Substitutions in a minibinder against elongation factor P

The target is elongation factor P from Enterobacterales, possibly a single domain of it: MVNYYSNNFKIGMKFIFLNQPYIIESSEFVKPGKGQSFVRIKMRNLITEKLIDKTFKSTDNLNTADILEKKLQYLYNEKNYFYYFMNKNNFEQIMIHSNIIGDKKKWLISQYDYTITFWNQIPIFLTLPNFIKLKVINTSLILKGDTINNNKQAIISNGEIIKVPVFIKTGDIIKIDTRKKKYISRYK

The starting binder is a helical design of 67 residues: MELTEEEREELERLADEALDILAEMMANGGNPEELLKIIYKVRDARKRKDLEGVKRLYDETIRRARQ

Modelled complex:
């Protein structure tokens, strides 16, 4: 547990505020010509997702939250209920319940690394890697017009439907932005 | 289905209140595994705009808070 004064608050830091874990999403340090410096913070509750605005004086301090982010390799699941991940450095396995993963389970591919966030040693959510490669299972066949922006729909191996360029064929491996669910590029 | 503006506002208010109560219970020593399960159900119901689901979860949250 580490204590920080407000003038050292930076985006991405995680603090206990009102006994709950918050992450700083924006920080503005203000040094008026007269008077004490202060920091304007937007921070998000890591449990409830509530965003708050808070102003801290330079004499204010907060303790860091016991937040640990582990990069773990997905292995497999049992009955779509228990999901197993492995620390690649020590080979320990961690089980995560489907409740924590939610709809992100469609994006769990064996051998990919995922970030699991723990608060006080309890897993609280999973973060997908920014990009994942998946196989195209089916595409709609659309006669191509003259515009270079023509797209078609593809069903990818995880069941998601995304827009892809018309040159993408069944069997292609494509790179997908997991946040935007958007085609990025093709792999062969 | 699509919610009216009034229904959407009620959904957001009940979800926010339920989440605040659940997080406070967790901070005050409540069972984190049990409470996180409910928290994620509320967050999911809110994302799906399931007003009846949020109402049920809110009522459950109030009952737990009173015990």
């Amino acid at each position: 547990m580490v204590n920080y004064y407000s003038n050292n608050f930076k985006i991405g830091m995680k603090f206990i505020f009102l006994n709950q874990p918050y992450i700083i999403e924006s920080s503005e340090f203000v040094k008026p010509g007269k008077g004490q410096s202060f920091v304007r913070i937007k921070m998000r509750n890591l449990i409830t997702e509530k965003l708050i605005d808070k102003t801290f004086k330079s004499t204010d301090n907060l303790n860091t939250a016991d937040i640990l982010e582990k990069k773990l390799q997905y292995l497999y699941n049992e009955k779509n209920y228990f999901y197993y991940f492995m620390n690649k450095n020590n080979f320990e396995q961690i089980m995560i319940h489907s409740n924590i993963i939610g709809d992100k389970k469609k994006w769990l591919i064996s051998q990919y690394d995922y970030t699991i966030t723990f608060w006080n040693q309890i897993p609280i959510f999973l973060t997908l890697p920014n990009f994942i490669k998946l196989k195209v299972i089916n595409t709609s066949l659309i006669l191509k017009g003259d515009t270079i922006n023509n797209n078609k729909q593809a069903i990818i191996s995880n069941g998601e439907i995304i827009k892809v360029p018309v040159f993408i064929k069944t069997g292609d491996i494509i790179k997908i932005d997991t946040r935007k669910k958007k085609y990025i590029s093709r792999y062969k | 289905m699509e919610l009216t503006e009034e229904e959407r506002e009620e959904l957001e208010r009940l979800a926010d209140e339920a989440l605040d109560i659940l997080a406070e219970m967790m901070a005050n020593g409540g069972n984190p595994e049990e409470l996180l399960k409910i928290i994620y159900k509320v967050r999911d119901a809110r994302k799906r705009k399931d007003l009846e689901g949020v109402k049920r979860l809110y009522d459950e949250t109030i009952r737990r808070a009173r015990q």

The target site combines hydrophobic residues (Ile47, Ile100, Trp119, Ile122, Ile124) with charged ones (Glu49, Lys50, Asp103) and polar loop residues (Asn19, Thr48, Asn120). The binder meets it with its first and second helices. All structures and binding changes here are computed by a model, and none is measured. Every substitution is in the binder, and each trial is compared with the current lead, initially the starting design.

Trial 1. Do glycine in place of Pro32 and phenylalanine in place of Ile39 raise, lower or preserve binding?

Prediction: They lower it greatly. In the lead, Pro32 rests on target Ile122 and Ile39 on target Ile47, but the variant cannot be placed reliably. Glycine may loosen the second helix, or the aromatic ring may crowd target Ile47.

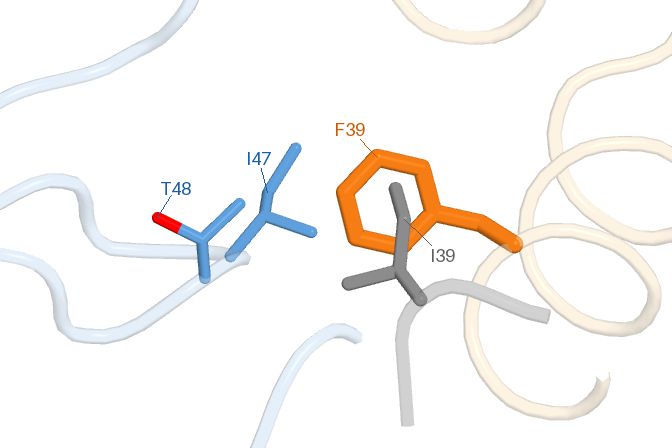
Phenylalanine in place of binder Ile39 near target Ile47 and Thr48, with the old side chain gray, the new one orange and target residues blue. Dashes in these pictures mark polar contacts in a single prediction; the text counts only contacts that most of the models share.

Trial 2. For affinity, is isoleucine in place of Leu19, with serine in place of Ala23, positive, negative or null?

Prediction: Negative, most likely. Leu19 lies against target Thr48, while Ala23 grazes target Gln20 and Thr48. The variant's position is uncertain. Both new residues favor helices less than the originals, which may unsettle this stretch of the first helix.

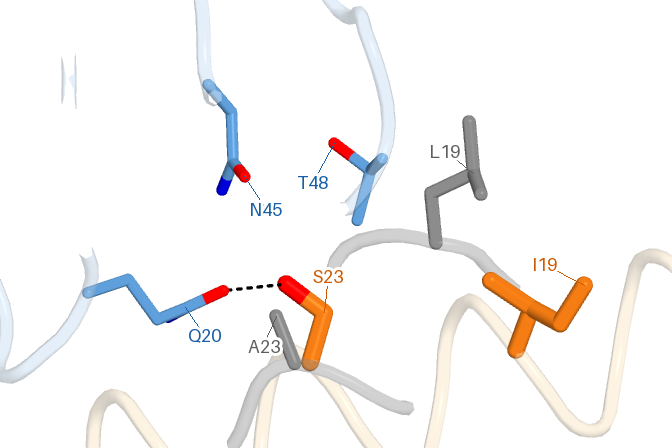
Isoleucine and serine in place of binder Leu19 and Ala23, near target Gln20, Asn45 and Thr48.

Trial 3. Does the variant with threonine in place of Leu19 and tryptophan in place of Arg43 gain or lose affinity?

Prediction: It loses affinity. Arg43, on the second helix, forms a salt bridge with target Glu49 and a hydrogen bond to the backbone of target Ile47. No dependable binding mode emerges for the variant. Tryptophan cannot supply the charge, and threonine offers target Thr48 less hydrophobic surface.

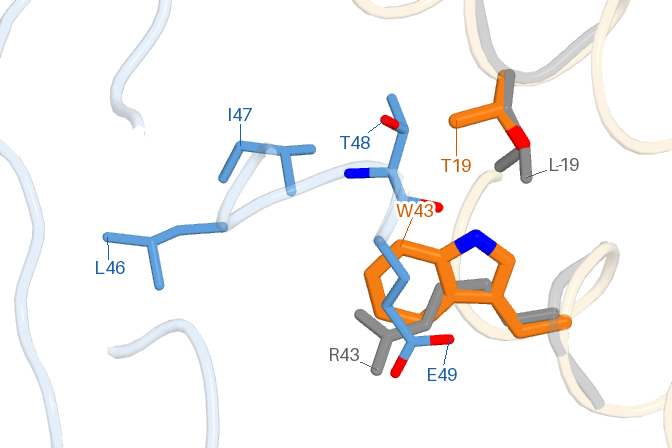
Threonine and tryptophan in place of binder Leu19 and Arg43, overlaid on the lead's pose beside target Ile47, Thr48 and Glu49.

Trial 4. Do asparagine in place of Ala23 and tryptophan in place of Tyr40 reduce affinity?

Prediction: Yes, it seems to fall sharply. Tyr40 sits against target Ile100 and Ile124 and hydrogen-bonds to the latter's backbone. The model cannot settle on a placement for the variant. Either enlarged side chain could be too big for its space.

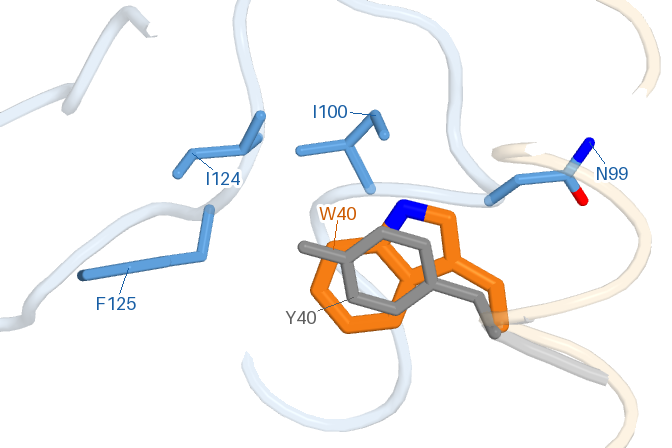
Tryptophan in place of binder Tyr40, overlaid on the lead's pose beside target Asn99, Ile100 and Ile124.

Trial 5. Would glutamine in place of Pro32 and valine in place of Ile39 disrupt binding?

Prediction: No, they greatly enhance it. Gln32 brushes target Trp119, Asn120 and Ile122, and Val39 keeps the contact with target Ile47. Binder Asp16, Ala23 and Glu33 gain contacts with target Lys50, Ile47 and Ile122, respectively. The smaller valine may let the helices sit closer, or losing proline may adjust the second helix. Both substitutions enter the current lead.

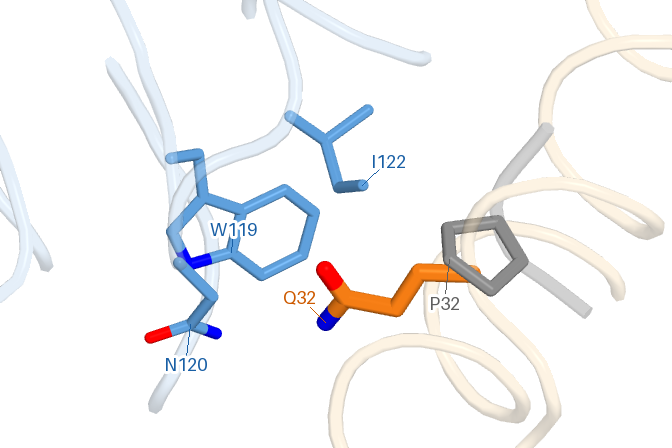
Glutamine in place of binder Pro32, near target Trp119, Asn120 and Ile122.

Trial 6. Compared with the current lead, do glycine in place of Ala27 and glutamate in place of Lys47 bring a gain or a loss of affinity?

Prediction: A loss. Ala27 lies against target Asn19, whereas glycine only skims target Asn19 and Trp119. Binder Lys47 forms a salt bridge with target Asp103, but glutamate makes no lasting contact. Charge repulsion and the missing methyl group are both plausible causes.

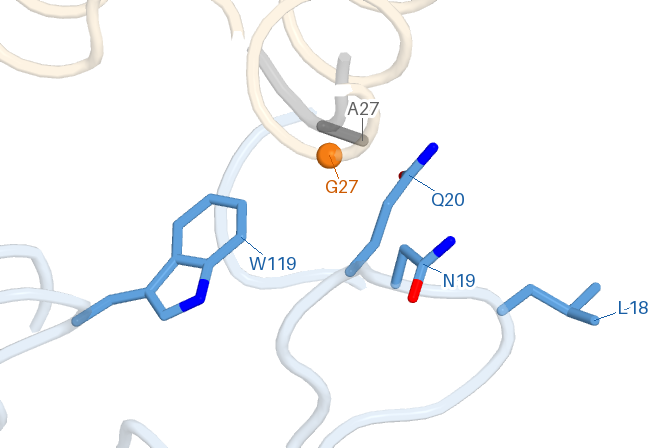
Glycine in place of binder Ala27, near target Asn19, Gln20 and Trp119.

Trial 7. Is binding raised, lowered or preserved by proline in place of Gln32 and leucine in place of Val39?

Prediction: It is lowered greatly. Gln32's light contacts around target Asn120 and Val39's contact with target Ile47 give way to an uncertain placement. This variant differs from the starting design only by leucine at position 39, which suggests that leucine's shape fits poorly there. Restoring proline may add to the loss.

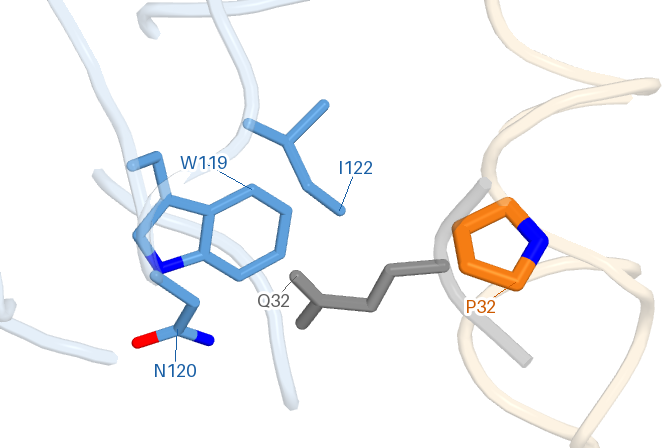
Proline in place of binder Gln32, near target Trp119, Asn120 and Ile122.

Trial 8. How does histidine in place of Leu19, with asparagine in place of Arg43, rate for affinity?

Prediction: Strongly negative, most likely. In the current lead, Arg43 bonds to the backbone of target Leu46 and Ile47 as well as pairing with target Glu49. The variant finds no reliable position. Asparagine is probably too short for those bonds, and histidine puts a polar ring where leucine meets target Thr48.

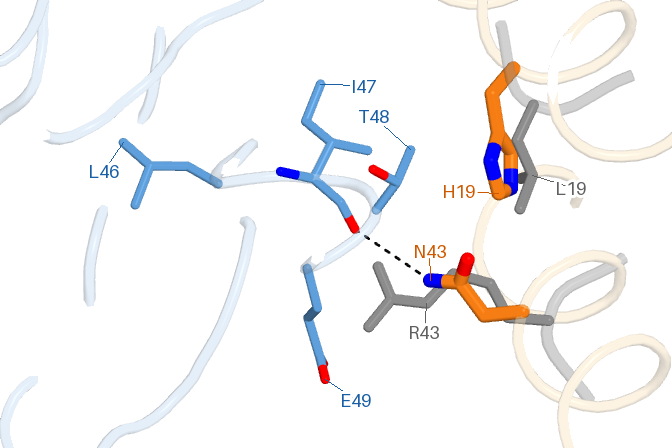
Histidine and asparagine in place of binder Leu19 and Arg43, near target Leu46, Ile47, Thr48 and Glu49.

Trial 9. With alanine in place of Asp20 and glycine in place of Arg43, does the binder gain or lose affinity?

Prediction: It loses a great deal. The substitutions remove Asp20's salt bridge with target Lys50 and Arg43's with target Glu49, and the modelled complex becomes uncertain. These complementary charges may help align the two helices on the target.

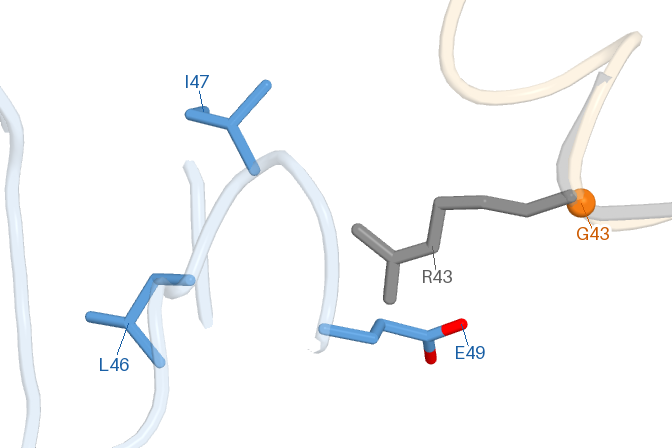
Glycine in place of binder Arg43, overlaid on the lead's pose beside target Leu46, Ile47 and Glu49.

Trial 10. Is affinity reduced by phenylalanine in place of Leu19 and leucine in place of Ala27?

Prediction: Yes, it seems to drop steeply. Leu19 and Ala27 already touch target Thr48 and Asn19, respectively, and the variant has no trustworthy placement. Extra bulk at either position may push the first helix away.

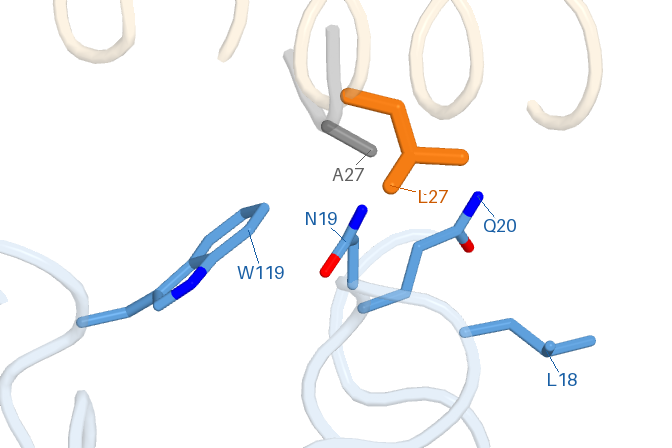
Leucine in place of binder Ala27, overlaid on the lead's pose beside target Leu18, Asn19, Gln20 and Trp119.

Trial 11. Would serine in place of Asp16 and phenylalanine in place of Tyr40 disrupt binding?

Prediction: No, they enhance it. Asp16 simply rests against target Lys50, whereas serine forms a hydrogen bond with it. Phe40 retains tyrosine's contacts with target Asn99 and Ile100 but gives up the hydrogen bond to the backbone of target Ile124, so that bond appears dispensable. The gain could come from either substitution, and both join the current lead.

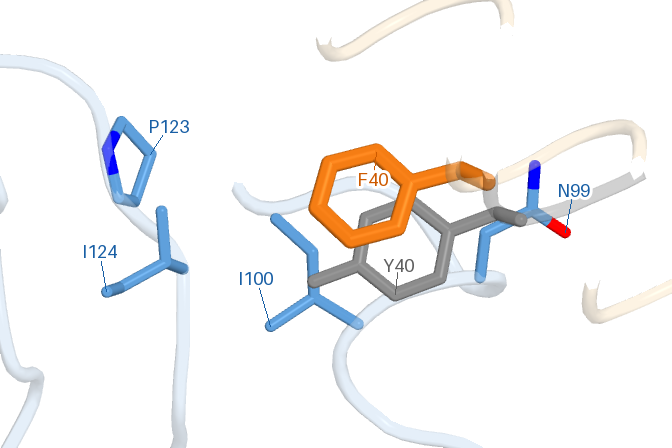
Phenylalanine in place of binder Tyr40, near target Asn99, Ile100 and Ile124.

Trial 12. Relative to the current lead, does a variant with methionine in place of Ser16 and tyrosine in place of Asp20 gain or lose affinity?

Prediction: It loses heavily. Ser16 and Asp20 both hold target Lys50, by a hydrogen bond and a salt bridge. The variant cannot be positioned with confidence, perhaps because these bulky, uncharged side chains partner the lysine poorly.

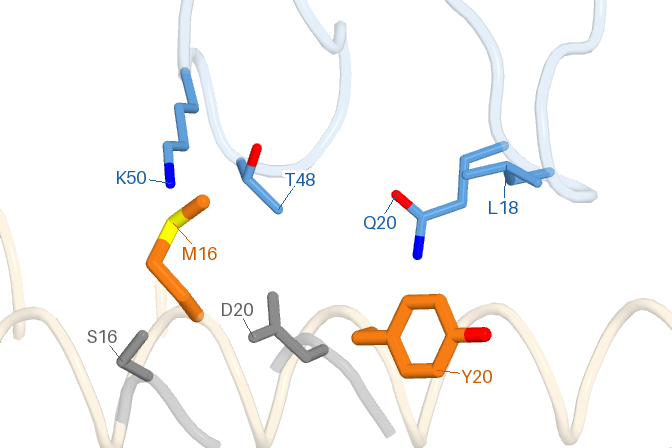
Methionine and tyrosine in place of binder Ser16 and Asp20, near target Gln20, Thr48 and Lys50.

Trial 13. Do aspartate in place of Ser16 and methionine in place of Gln32 raise, lower or preserve binding?

Prediction: They lower it greatly. Unlike serine, Asp16 makes no persistent contact with target Lys50. Gln32 by now lies against target Trp119 and Asn120 and hydrogen-bonds to the latter, while methionine keeps only the tryptophan contact. Binder Met26 also leaves target Trp119, and binder Arg43 loses its bond to the backbone of target Leu46. The polar contacts may therefore help seat the wider interface.

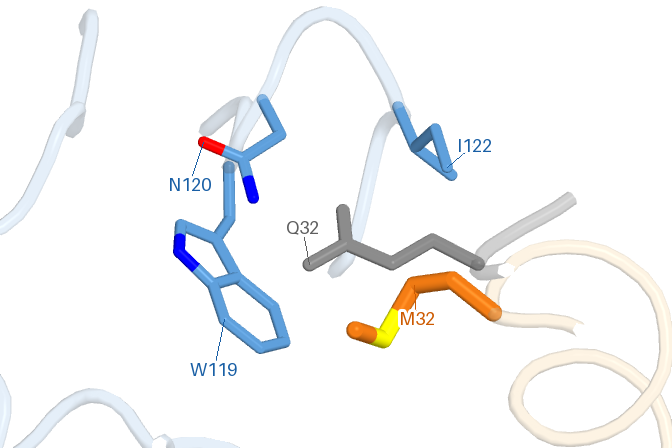
Methionine in place of binder Gln32, near target Trp119, Asn120 and Ile122.

Trial 14. Is threonine in place of Asp20, with isoleucine in place of Arg43, positive, negative or null for affinity?

Prediction: Very negative, most likely. The salt bridges to target Lys50 and Glu49 are again removed, and no clear binding mode remains. Added hydrophobic surface apparently cannot make up for the two charges.

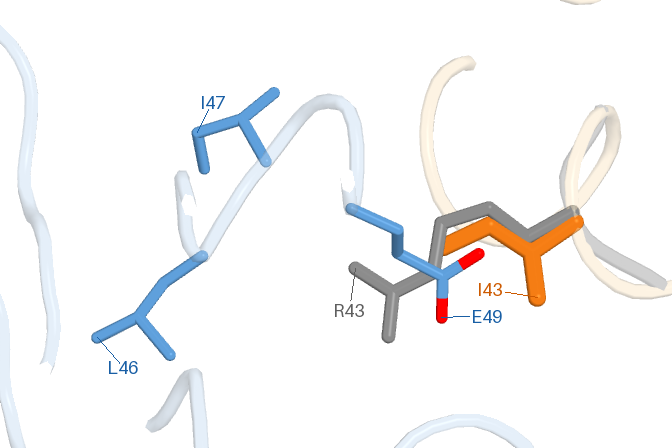
Isoleucine in place of binder Arg43, overlaid on the lead's pose beside target Leu46, Ile47 and Glu49.

Trial 15. Does the variant with alanine in place of Lys41 and arginine in place of Lys47 gain or lose affinity?

Prediction: It gains affinity. Lys41 has no regular partner, and alanine just grazes target Asn99. Binder Lys47 now only skims target Gly102, whereas arginine lies against target Gly102 and Asp103 and forms a salt bridge with the aspartate. Its longer reach is a plausible explanation, though the alanine may contribute. Both substitutions pass into the current lead.

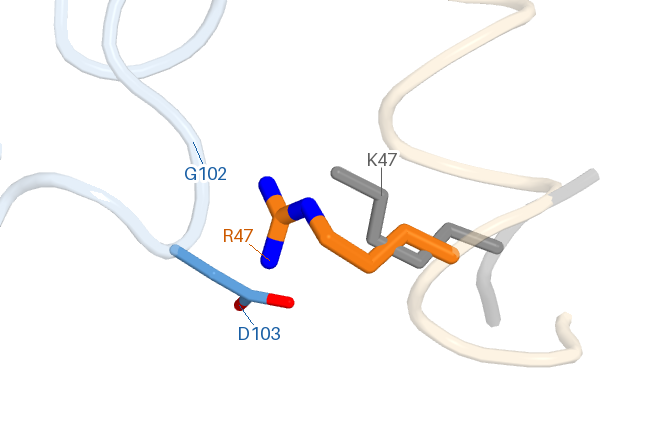
Arginine in place of binder Lys47, near target Gly102 and Asp103.

Trial 16. Do arginine in place of Ala23 and valine in place of Arg47 reduce affinity?

Prediction: Yes, it seems to decrease greatly. Ala23 sits against target Ile47, probably leaving little room for arginine, and valine cannot keep binder Arg47's salt bridge to target Asp103. The variant's placement is unreliable.

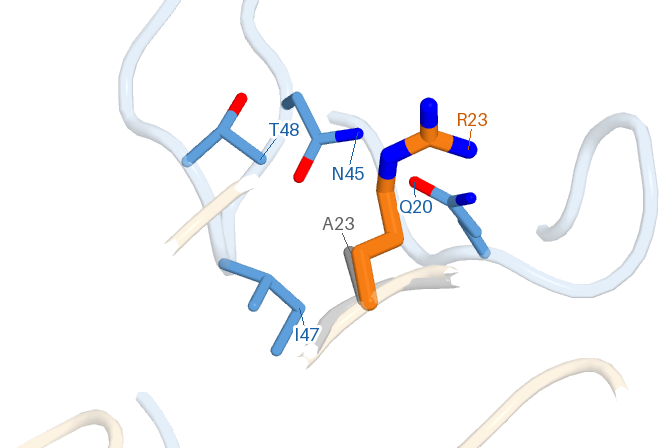
Arginine in place of binder Ala23, overlaid on the lead's pose beside target Gln20, Asn45, Ile47 and Thr48.

The best design overall comes from trial 15 and carries Ser16, Gln32, Val39, Phe40, Ala41 and Arg47. It is predicted to bind far better than the starting design, with a confidently modelled interface.

Its sequence is: MELTEEEREELERLASEALDILAEMMANGGNQEELLKIVFAVRDARRRKDLEGVKRLYDETIRRARQ

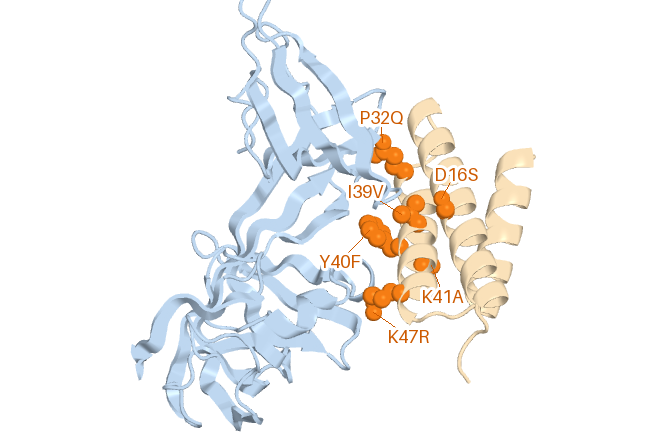
The final complex, with the target pale blue, the binder pale orange and side chains that differ from the start as orange spheres.

Because substitutions came in pairs, advice on single positions is an inference. The predictions favor a snug hydrophobic center, with binder Ala23, Met26 and Val39 around target Ile47, binder Leu19 on target Thr48, and binder Leu36 and Phe40 covering target Ile122, Ile124 and Ile100. A small alanine at binder position 27 suits target Asn19.

Around that center, they favor matched polar partners: binder Ser16 and Asp20 for target Lys50, binder Gln32 for target Asn120, binder Arg43 and Arg46 for target Glu49, and binder Arg47 for target Asp103. They disfavor extra bulk at binder positions 23, 27, 39 and 40, glycine at the interface, replacing Leu19, and removing or reversing the charges at binder positions 20, 43 and 47.